# Antibody Fv design against a staphylococcal pathogenicity island protein

The target was a pathogenicity island protein from Staphylococcus.

Target sequence: MKQQNKKEVQELPEEHRHVLNEIINAPNKHITRDKLVMKLGKPQSYTRTINAIISELILKYGYIIGSTRRNGYYLCESNEDIDKAIYTLQSLNGGIFRRIEVLKKAKQNK

Starting Fv, numbered sequentially along each chain: VH: QVQLVQSGAEVKKPGSSVKVSCKASGYTFTSYNMHWVRQAPGQGLEWMGWIRPGNGNTQYNEKFKGRVTITADKSTSTAYMELSSLRSEDTAVYYCARLDDDDHYWGQGTTVTVSS VL: DIQMTQSPSSLSASVGDRVTITCKASQNISDDLAWYQQKPGKAPKSLISSASTLQSGVPSRFSGSGSGTDFTLTISSLQPEDFATYFCQQSFSNSLTFGQGTKVEIK

Computed backbone of the complex, before any changes:
């Protein structure tokens, strides 16, 4: 049995709505951050704002948005989609973990 | 193995409708858009629209304005394209295709002939 | 709609020739361009995705390049099996469009 509980709907700010719509309506499933910026008619400096908007869409408004490093953002429609999103985040965390371990080892040699 | 298998050829009279099916296998049907593309004899490729089976969202080429309806049945992993008010210029081969950034898969095509 | 213009509409070349087909978009489409090969009576076959990514099983003599508005498909050494019509296709906009096609004929 699959249960889909919709969170209480919060009205999206205009900017968040535009970003979400571009992700949902991507013709080949994915859209990269750079392509989002282009389609919104924004300068490339807007990429930091895109990151913040995507974070809020996921964390504040509850949209299940995944990403891959190669192809960008997508709305998750299956467990396969969610698994890919988790894998991408785990890969990023693994890189951070390896850097932390190098720094810890350097500290031990002092 | 990704496969897209389409329904058989159709001969239709002007003013009628046609509904072409596309059965998908070998991948998670709900995770990818399904596109419909047609090709009239001796001509190039023309995009008709897509559906995202996971949520039912569609986009259509404005040229077909209200004549095309794309649907999907998740339980059978089958997409459908219905074109109404058929004209002789709708004679074409109709393809379903899974097009994404990395992988492209095409059905074998369905010939629709519109004649009196 | 984003218009895709291919050049040339047709060409004749000999086996072993380097063949170049261009595709021009009416606006910036980033790298959202695919190339297809189609032989008579067959469905299109994908050659290149994302402007330059070679599809599995496609011979390495095919390559794609470009970004923005100007894109190129290159066949480094034309083979007899390469006679076909080639199409570009953009997927940047919500309304996908194809180029008109380029017919490659072997002399």
């Amino acid at each position: 049995m699959k249960q889909q509980n919709k969170k209480e709907v919060q009205e999206l700010p205009e900017e968040h709505r535009h970003v979400l719509n571009e992700i949902i309506n991507a013709p080949n499933k994915h859209i990269t951050r750079d392509k989002l910026v282009m389609k919104l008619g924004k300068p490339q400096s807007y990429t930091r704002t895109i990151n913040a908007i995507i974070s809020e869409l996921i964390l504040k408004y509850g949209y299940i948005i995944g990403s891959t490093r190669r192809n960008g953002y997508y709305l998750c429609e299956s467990n396969e989609d969610i698994d890919k999103a988790i894998y991408t985040l785990q890969s990023l965390n693994g890189g951070i973990f390896r850097r932390i371990e190098v720094l810890k080892k350097a500290k031990q040699n002092k | 193995q990704v496969q897209l298998v389409q329904s058989g050829a159709e001969v239709k009279k002007p003013g009628s409708s046609v509904k072409v099916s596309c059965k998908a296998s070998g991948y998670t049907f709900t995770s990818y858009n399904m596109h419909w593309v047609r090709q009239a004899p001796g001509q190039g490729l023309e995009w008709m629209g897509w559906i995202r089976p996971g949520n039912g969202n569609t986009q259509y080429n404005e040229k077909f304005k209200g004549r095309v309806t794309i649907t999907a049945d998740k339980s059978t992993s089958t997409a459908y394209m219905e074109l109404s008010s058929l004209r002789s210029e709708d004679t074409a081969v109709y393809y379903c295709a899974r097009l994404d950034d990395d992988d492209h898969y095409w059905g074998q095509g369905t010939t629709v002939t519109v004649s009196s | 709609d984003i218009q895709m213009t291919q050049s040339p509409s047709s060409l004749s070349a000999s086996v072993g020739d380097r063949v170049t087909i261009t595709c021009k978009a009416s606006q910036n489409i980033s790298d959202d361009l695919a190339w297809y090969q189609q032989k008579p009576g067959k469905a299109p076959k994908s050659l290149i995705s994302s402007a330059s990514t070679l599809q599995s099983g496609v011979p390495s003599r095919f390559s794609g390049s470009g970004s923005g508005t100007d894109f190129t498909l290159t066949i480094s050494s034309l083979q007899p099996e390469d006679f076909a019509t080639y199409f570009c296709q953009q997927s940047f906009s919500n309304s996908l469009t194809f180029g008109q096609g380029t017919k490659v004929e072997i002399k």

All structures and outcomes here were computed predictions, and no affinity was measured.

## 1. VL Asp32 to Asn, VL Leu96 to His

VL Asp32 in CDR-L1 formed a salt bridge with target Lys35, and VL Leu96 in CDR-L3 rested against target Pro27. Changing them to Asn and His made the design far less likely to bind, by the model, so the starting Fv stayed the baseline. No reliable complex was predicted. Lost charge pairing or a polar ring beside the proline could have contributed.

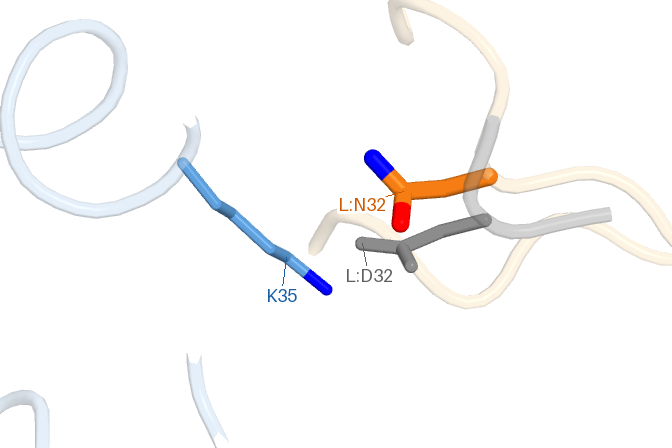
VL Asp32 to Asn beside target Lys35, with the old side chain gray, the new one orange and the target blue. Here and below, any dashes link polar atoms that lie close in one sampled model; the text counts only contacts that most of the models share.

## 2. VH Gly54 to Glu, VL Asn94 to Asp

Acidic residues replaced VH Gly54 in CDR-H2, which grazed target Glu77, and VL Asn94 in CDR-L3, which grazed target Asn25 and Lys39. Predicted affinity was much lower, and both substitutions were dropped. The model could not place the Fv with confidence. Repulsion from target Glu77 or loss of glycine's backbone freedom may have mattered, but neither substitution was tested alone.

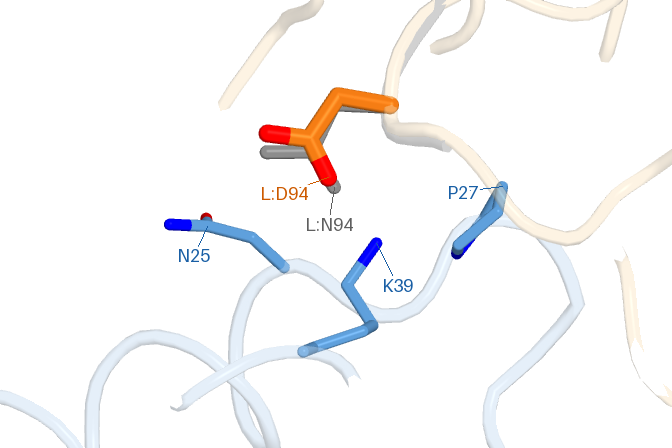
VL Asn94 to Asp, with target Asn25, Pro27 and Lys39.

## 3. VH Arg52 to Lys, VL Ser91 to Tyr

VH Arg52 in CDR-H2 hydrogen-bonded to the target backbone at Ile24 and Ala26 and lay against Glu77. VL Ser91 in CDR-L3 hydrogen-bonded to target Asn28. With Lys and Tyr in their places, predicted affinity was about the same, and the baseline stood.

The lysine kept the bond to target Ile24 and formed a salt bridge with Glu77, while the tyrosine packed against target Asn28. These gains may have offset the lost hydrogen bonds, including that from VH Asn55 to target Glu77.

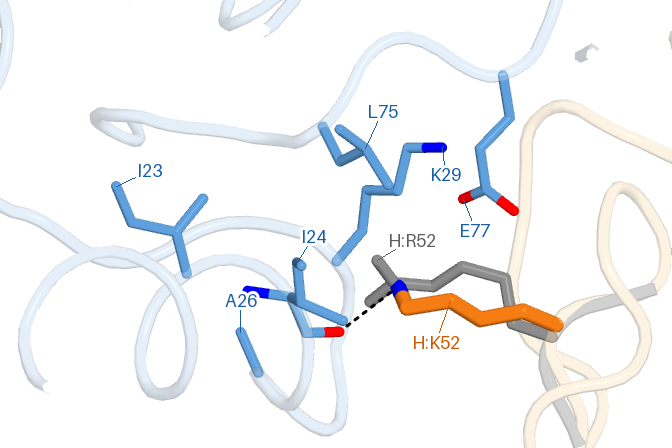
VH Arg52 to Lys, with target Ile24, Ala26 and Glu77.

## 4. VH Ser31 to Thr

VH Ser31 in CDR-H1 hydrogen-bonded to target Ser78 and Asp81 and, through its backbone, to target Lys29. The Thr variant was a poorer predicted binder and was set aside. The backbone bond survived, but the side chain now merely pressed against target Ser78 and Asp81, and VH Tyr32 lost its bond to target Glu80. The added methyl group probably kept the hydroxyl from lining up with its partners.

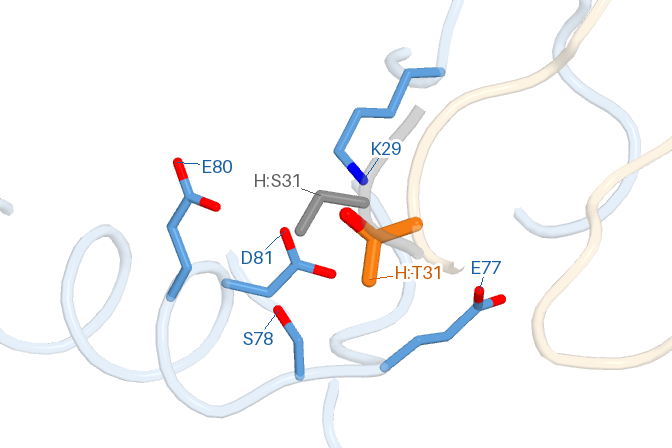
VH Ser31 to Thr, with target Lys29, Ser78 and Asp81.

## 5. VH Trp50 to His, VL Ser91 to Glu

His replaced VH Trp50 in CDR-H2, which covered target Asn25 and Pro27, and Glu replaced VL Ser91, a hydrogen-bond partner of target Asn28. The modelled interaction became far weaker, and the pair was discarded. There was no trustworthy binding geometry to inspect. A smaller ring may have left the proline poorly covered, and a charge may have been costly to bury.

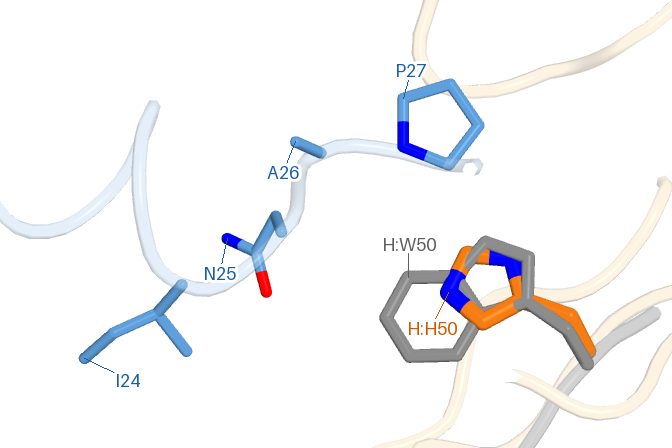
VH Trp50 to His, with target Ile24, Asn25, Ala26 and Pro27.

## 6. VH Leu99 to Phe, VL Phe92 to Gly

VH Leu99 in CDR-H3 only brushed target Pro27 and Asn28. VL Phe92 in CDR-L3 packed against target Met38 and Lys39, with a backbone hydrogen bond to the latter. The variant carrying Phe and Gly, respectively, was predicted to bind more weakly and was not kept.

The new phenylalanine hardly reached target Asn28, and the glycine made only marginal contact with target Lys35 and Lys39. VL Asn28 also lost contact with target Met38. Reduced packing on this helix was a plausible cause, though the round did not isolate it.

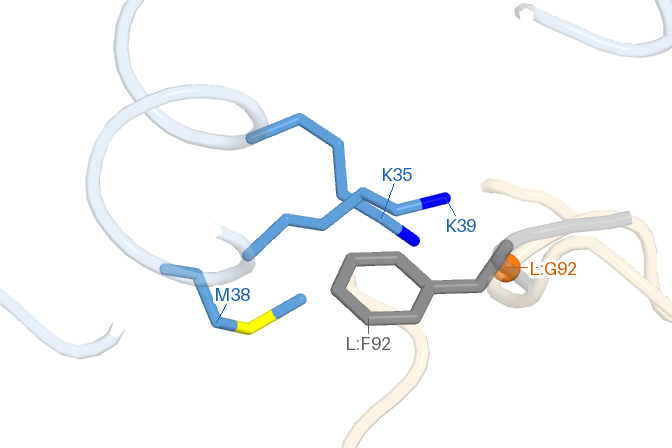
VL Phe92 to Gly, with target Lys35, Met38 and Lys39.

## 7. VH Trp50 to Tyr

This round changed only VH Trp50, the ring over target Asn25 and Pro27, to Tyr. Predicted affinity was lower, so Trp stayed. The tyrosine still touched the proline and hydrogen-bonded to the backbone of target Asn25. Nearby, VH Arg52 gained a salt bridge with target Glu77 but approached the like-charged Lys29. The broader indole probably filled this site better.

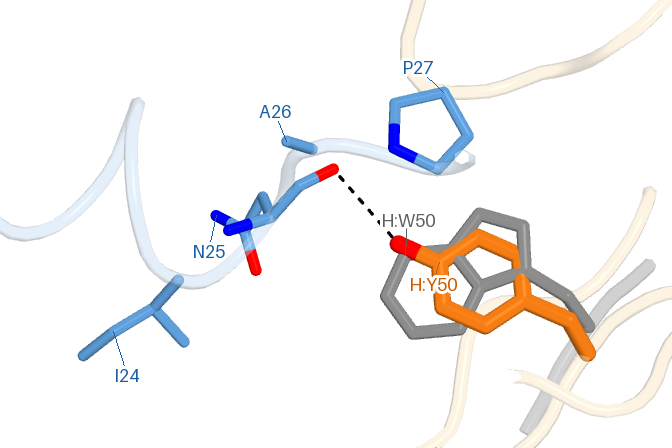
VH Trp50 to Tyr, with target Asn25, Ala26 and Pro27.

## 8. VH Leu99 to Ser

VH Leu99, in glancing contact with target Pro27 and Asn28, became Ser. The modelled interaction got stronger, and this design became the baseline. The serine formed a hydrogen bond with target Asn28. A small hydroxyl side chain apparently suited that amide, whereas the side chains of Leu and Phe offered it no polar partner.

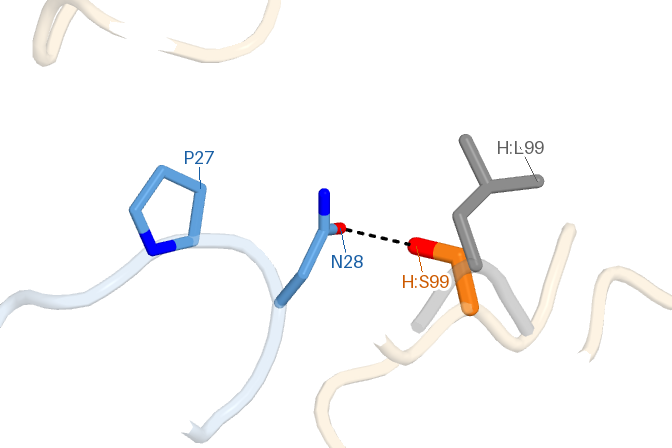
VH Leu99 to Ser, with target Pro27 and Asn28.

## 9. VH Asp100 to Leu

Leu replaced VH Asp100 in CDR-H3, which made little contact beyond skimming target Asn28. The result was a poorer predicted binder than the baseline and was dropped. The leucine touched just as little, but hydrogen bonds from VH Ser99 to target Asn28 and from VH Asp102 to target Asn71 disappeared, as did VH Tyr32's packing against target Lys29. The aspartate may have helped hold the loop in shape.

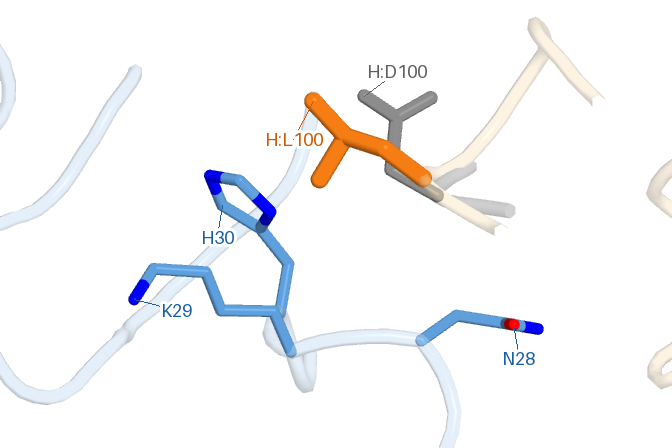
VH Asp100 to Leu, with target Asn28, Lys29 and His30.

## 10. VH Asp101 to Trp

VH Asp101 in CDR-H3 hydrogen-bonded to target His30 and sat against Asn71. With Trp there, the Fv was predicted to bind more weakly, and Asp was retained. The indole reached target Thr32 and Lys35 and hydrogen-bonded to Asn71, but the bond to target His30 was gone. The wider contact seemingly did not make up for that polar pairing.

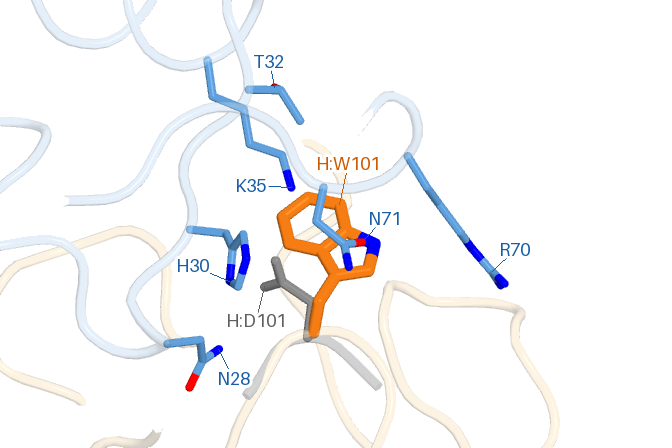
VH Asp101 to Trp, with target His30, Thr32, Lys35 and Asn71.

## 11. VH Asn55 to Lys, VL Asp32 to Ala

VH Asn55 in CDR-H2, hydrogen-bonded to target Glu77, became Lys, while VL Asp32, salt-bridged to target Lys35, became Ala. Predicted affinity was higher, and both substitutions entered the baseline.

The lysine lay along target Ile24 and bonded to Glu77 through its own backbone, and VH Arg52 gained a salt bridge with that glutamate. The alanine scarcely reached target Lys35, and VH Asp101 lost its bond to target His30. Gains around CDR-H2 may have outweighed these losses, although neither substitution could be credited alone.

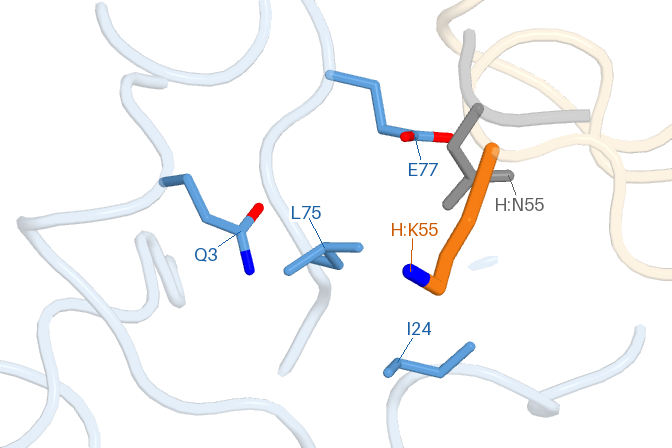
VH Asn55 to Lys, with target Ile24, Leu75 and Glu77.

## 12. VH Ser31 to Lys, VL Phe92 to Tyr

Lys replaced VH Ser31, the partner of target Lys29, Ser78 and Asp81. Tyr replaced VL Phe92, which now lay across target Lys35, Met38 and Lys39. By the model, this design was much less likely to bind, and it went no further.

The lysine kept only the backbone bond to target Lys29, and neighbouring VH Tyr32 lost contacts with target Lys29 and Glu80. The new tyrosine preserved most of the phenylalanine's contacts. Together with round 4, this suggested that losing the serine's hydrogen bonds contributed.

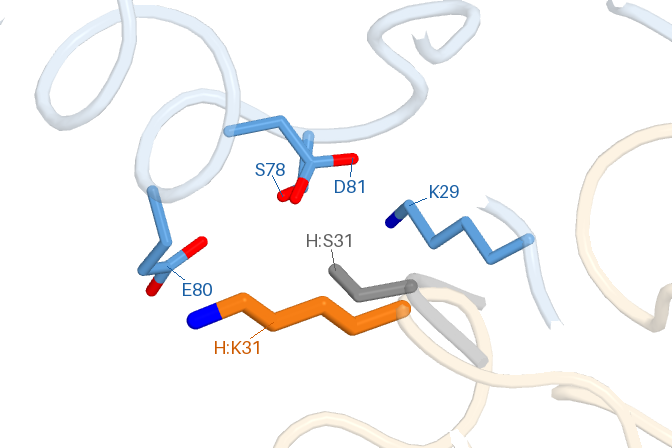
VH Ser31 to Lys, with target Lys29, Ser78, Glu80 and Asp81.

## 13. VH Asn33 to Pro

VH Asn33 in CDR-H1 hydrogen-bonded to the target backbone at Ala26 and Pro27. The Pro variant was predicted to bind more tightly and was carried forward. Its ring nestled against target Pro27, Asn28 and Lys29. VH Thr30 and VH Arg52 gained bonds to the target backbone at Glu77 and Ala26, respectively, although VH Tyr32 lost its bond to target Glu80. Closer packing and a stiffer loop probably repaid the lost hydrogen bonds.

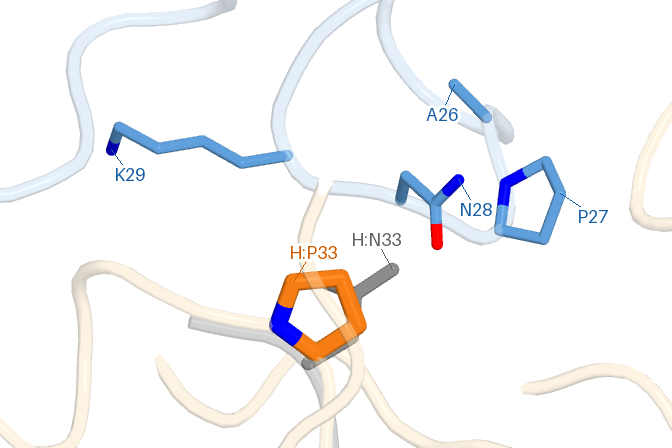
VH Asn33 to Pro, with target Ala26, Pro27, Asn28 and Lys29.

## 14. VH Arg52 to Tyr, VH Asn57 to Gly

By now VH Arg52 bonded to the target backbone at Ile24, Ala26, Asn28 and Lys29 and paired with Glu77. VH Asn57, also in CDR-H2, bonded to target Asn25 and the Ile24 backbone. Substituting Tyr and Gly made the modelled interaction much weaker, leaving the baseline unchanged. No dependable complex emerged, probably because neither replacement could sustain this polar network.

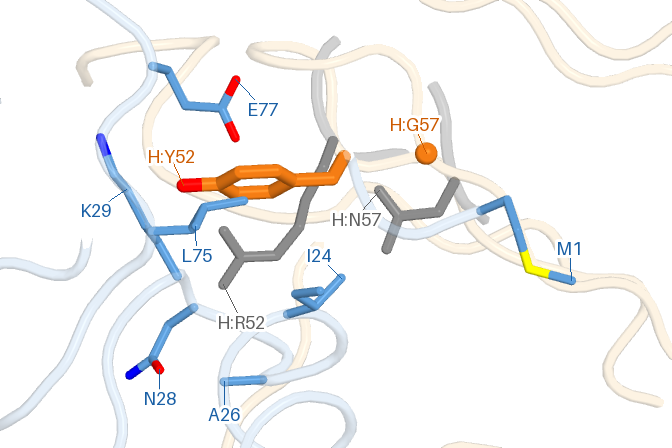
VH Arg52 to Tyr and VH Asn57 to Gly, with target Ile24, Ala26, Asn28, Lys29 and Glu77.

## 15. VH Lys55 to Tyr

VH Lys55, which touched target Ile24 and made a backbone bond to Glu77, became Tyr. Predicted affinity was essentially unchanged, and Lys stayed. The tyrosine kept those contacts and also reached target Lys6 and Leu75. The extra packing brought no evident benefit, and a positive charge here appeared unnecessary.

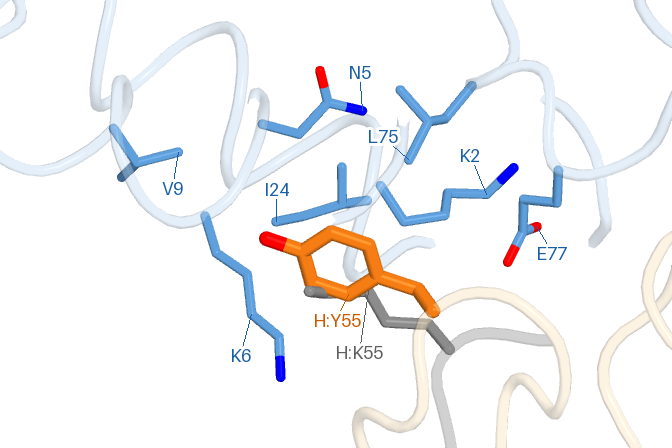
VH Lys55 to Tyr, with target Lys6, Ile24, Leu75 and Glu77.

## 16. VH His35 to Tyr, VH Asp101 to Leu

VH His35 in CDR-H1 touched target Pro27 and bonded to its backbone. VH Asp101 now bonded to the side chain and backbone of target His30 and touched Asn71. Changing them to Tyr and Leu gave a poorer predicted binder, which was not adopted.

The tyrosine kept the proline contacts and added a bond to target Asn28. The leucine touched target Asn28 and Asn71 but not His30, and VH Pro33 lost its packing against target Pro27 and Asn28. Crowding by the larger ring, loss of the aspartate's bonds, or both could have been responsible.

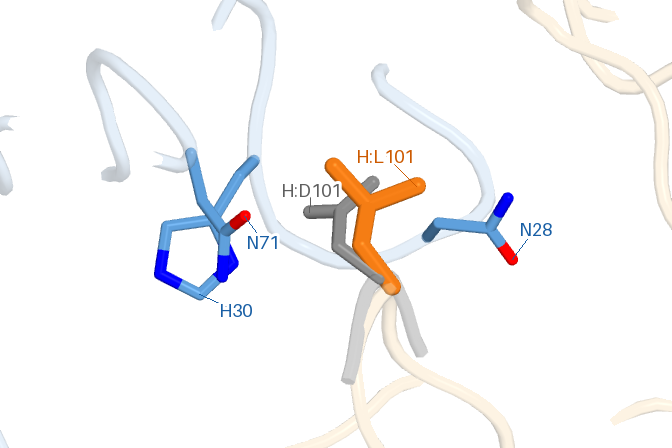
VH Asp101 to Leu, with target Asn28, His30 and Asn71.

## Final design

The best design was the baseline from round 13, a far better predicted binder than the starting Fv, with a confidently modelled interface. It carried VH Asn33 to Pro, VH Asn55 to Lys, VH Leu99 to Ser and VL Asp32 to Ala.

Final sequence: VH: QVQLVQSGAEVKKPGSSVKVSCKASGYTFTSYPMHWVRQAPGQGLEWMGWIRPGKGNTQYNEKFKGRVTITADKSTSTAYMELSSLRSEDTAVYYCARSDDDDHYWGQGTTVTVSS VL: DIQMTQSPSSLSASVGDRVTITCKASQNISDALAWYQQKPGKAPKSLISSASTLQSGVPSRFSGSGSGTDFTLTISSLQPEDFATYFCQQSFSNSLTFGQGTKVEIK

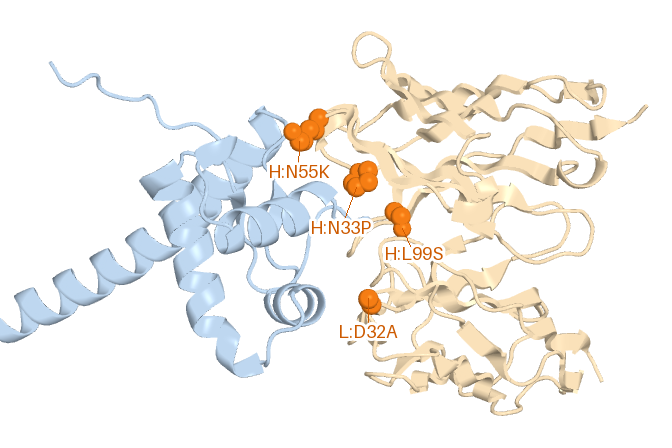
The final complex, with the target pale blue, the Fv pale orange and the side chains that differ from the start as orange spheres.

## What the target wanted from a binder

The predictions favored a close fit around target Ile24 to His30. Packing came from a broad aromatic ring at VH Trp50, a compact ring at VH Pro33, and VH His35 and VL Leu96 beside target Pro27. Hydrogen bonds came from a long, positive side chain at VH Arg52 and short polar ones at VH Asn57, VH Ser99 and VH Asp101.

Around this core, the predictions favored the small hydroxyl of VH Ser31 facing target Ser78 and Asp81, a side chain at VH position 55 large enough to reach target Ile24, and an aromatic ring at VL position 92 against target Met38 and Lys39. The salt bridge from VL Asp32 was dispensable, at least alongside VH Lys55.

They disfavored enlarging VH Ser31, shrinking VH Trp50 and putting hydrophobic residues in place of VH Asp100 or VH Asp101. Stripping the ring from VL Phe92, dismantling the CDR-H2 polar network and adding acidic residues at the interface also looked best avoided, though that evidence came only from paired substitutions.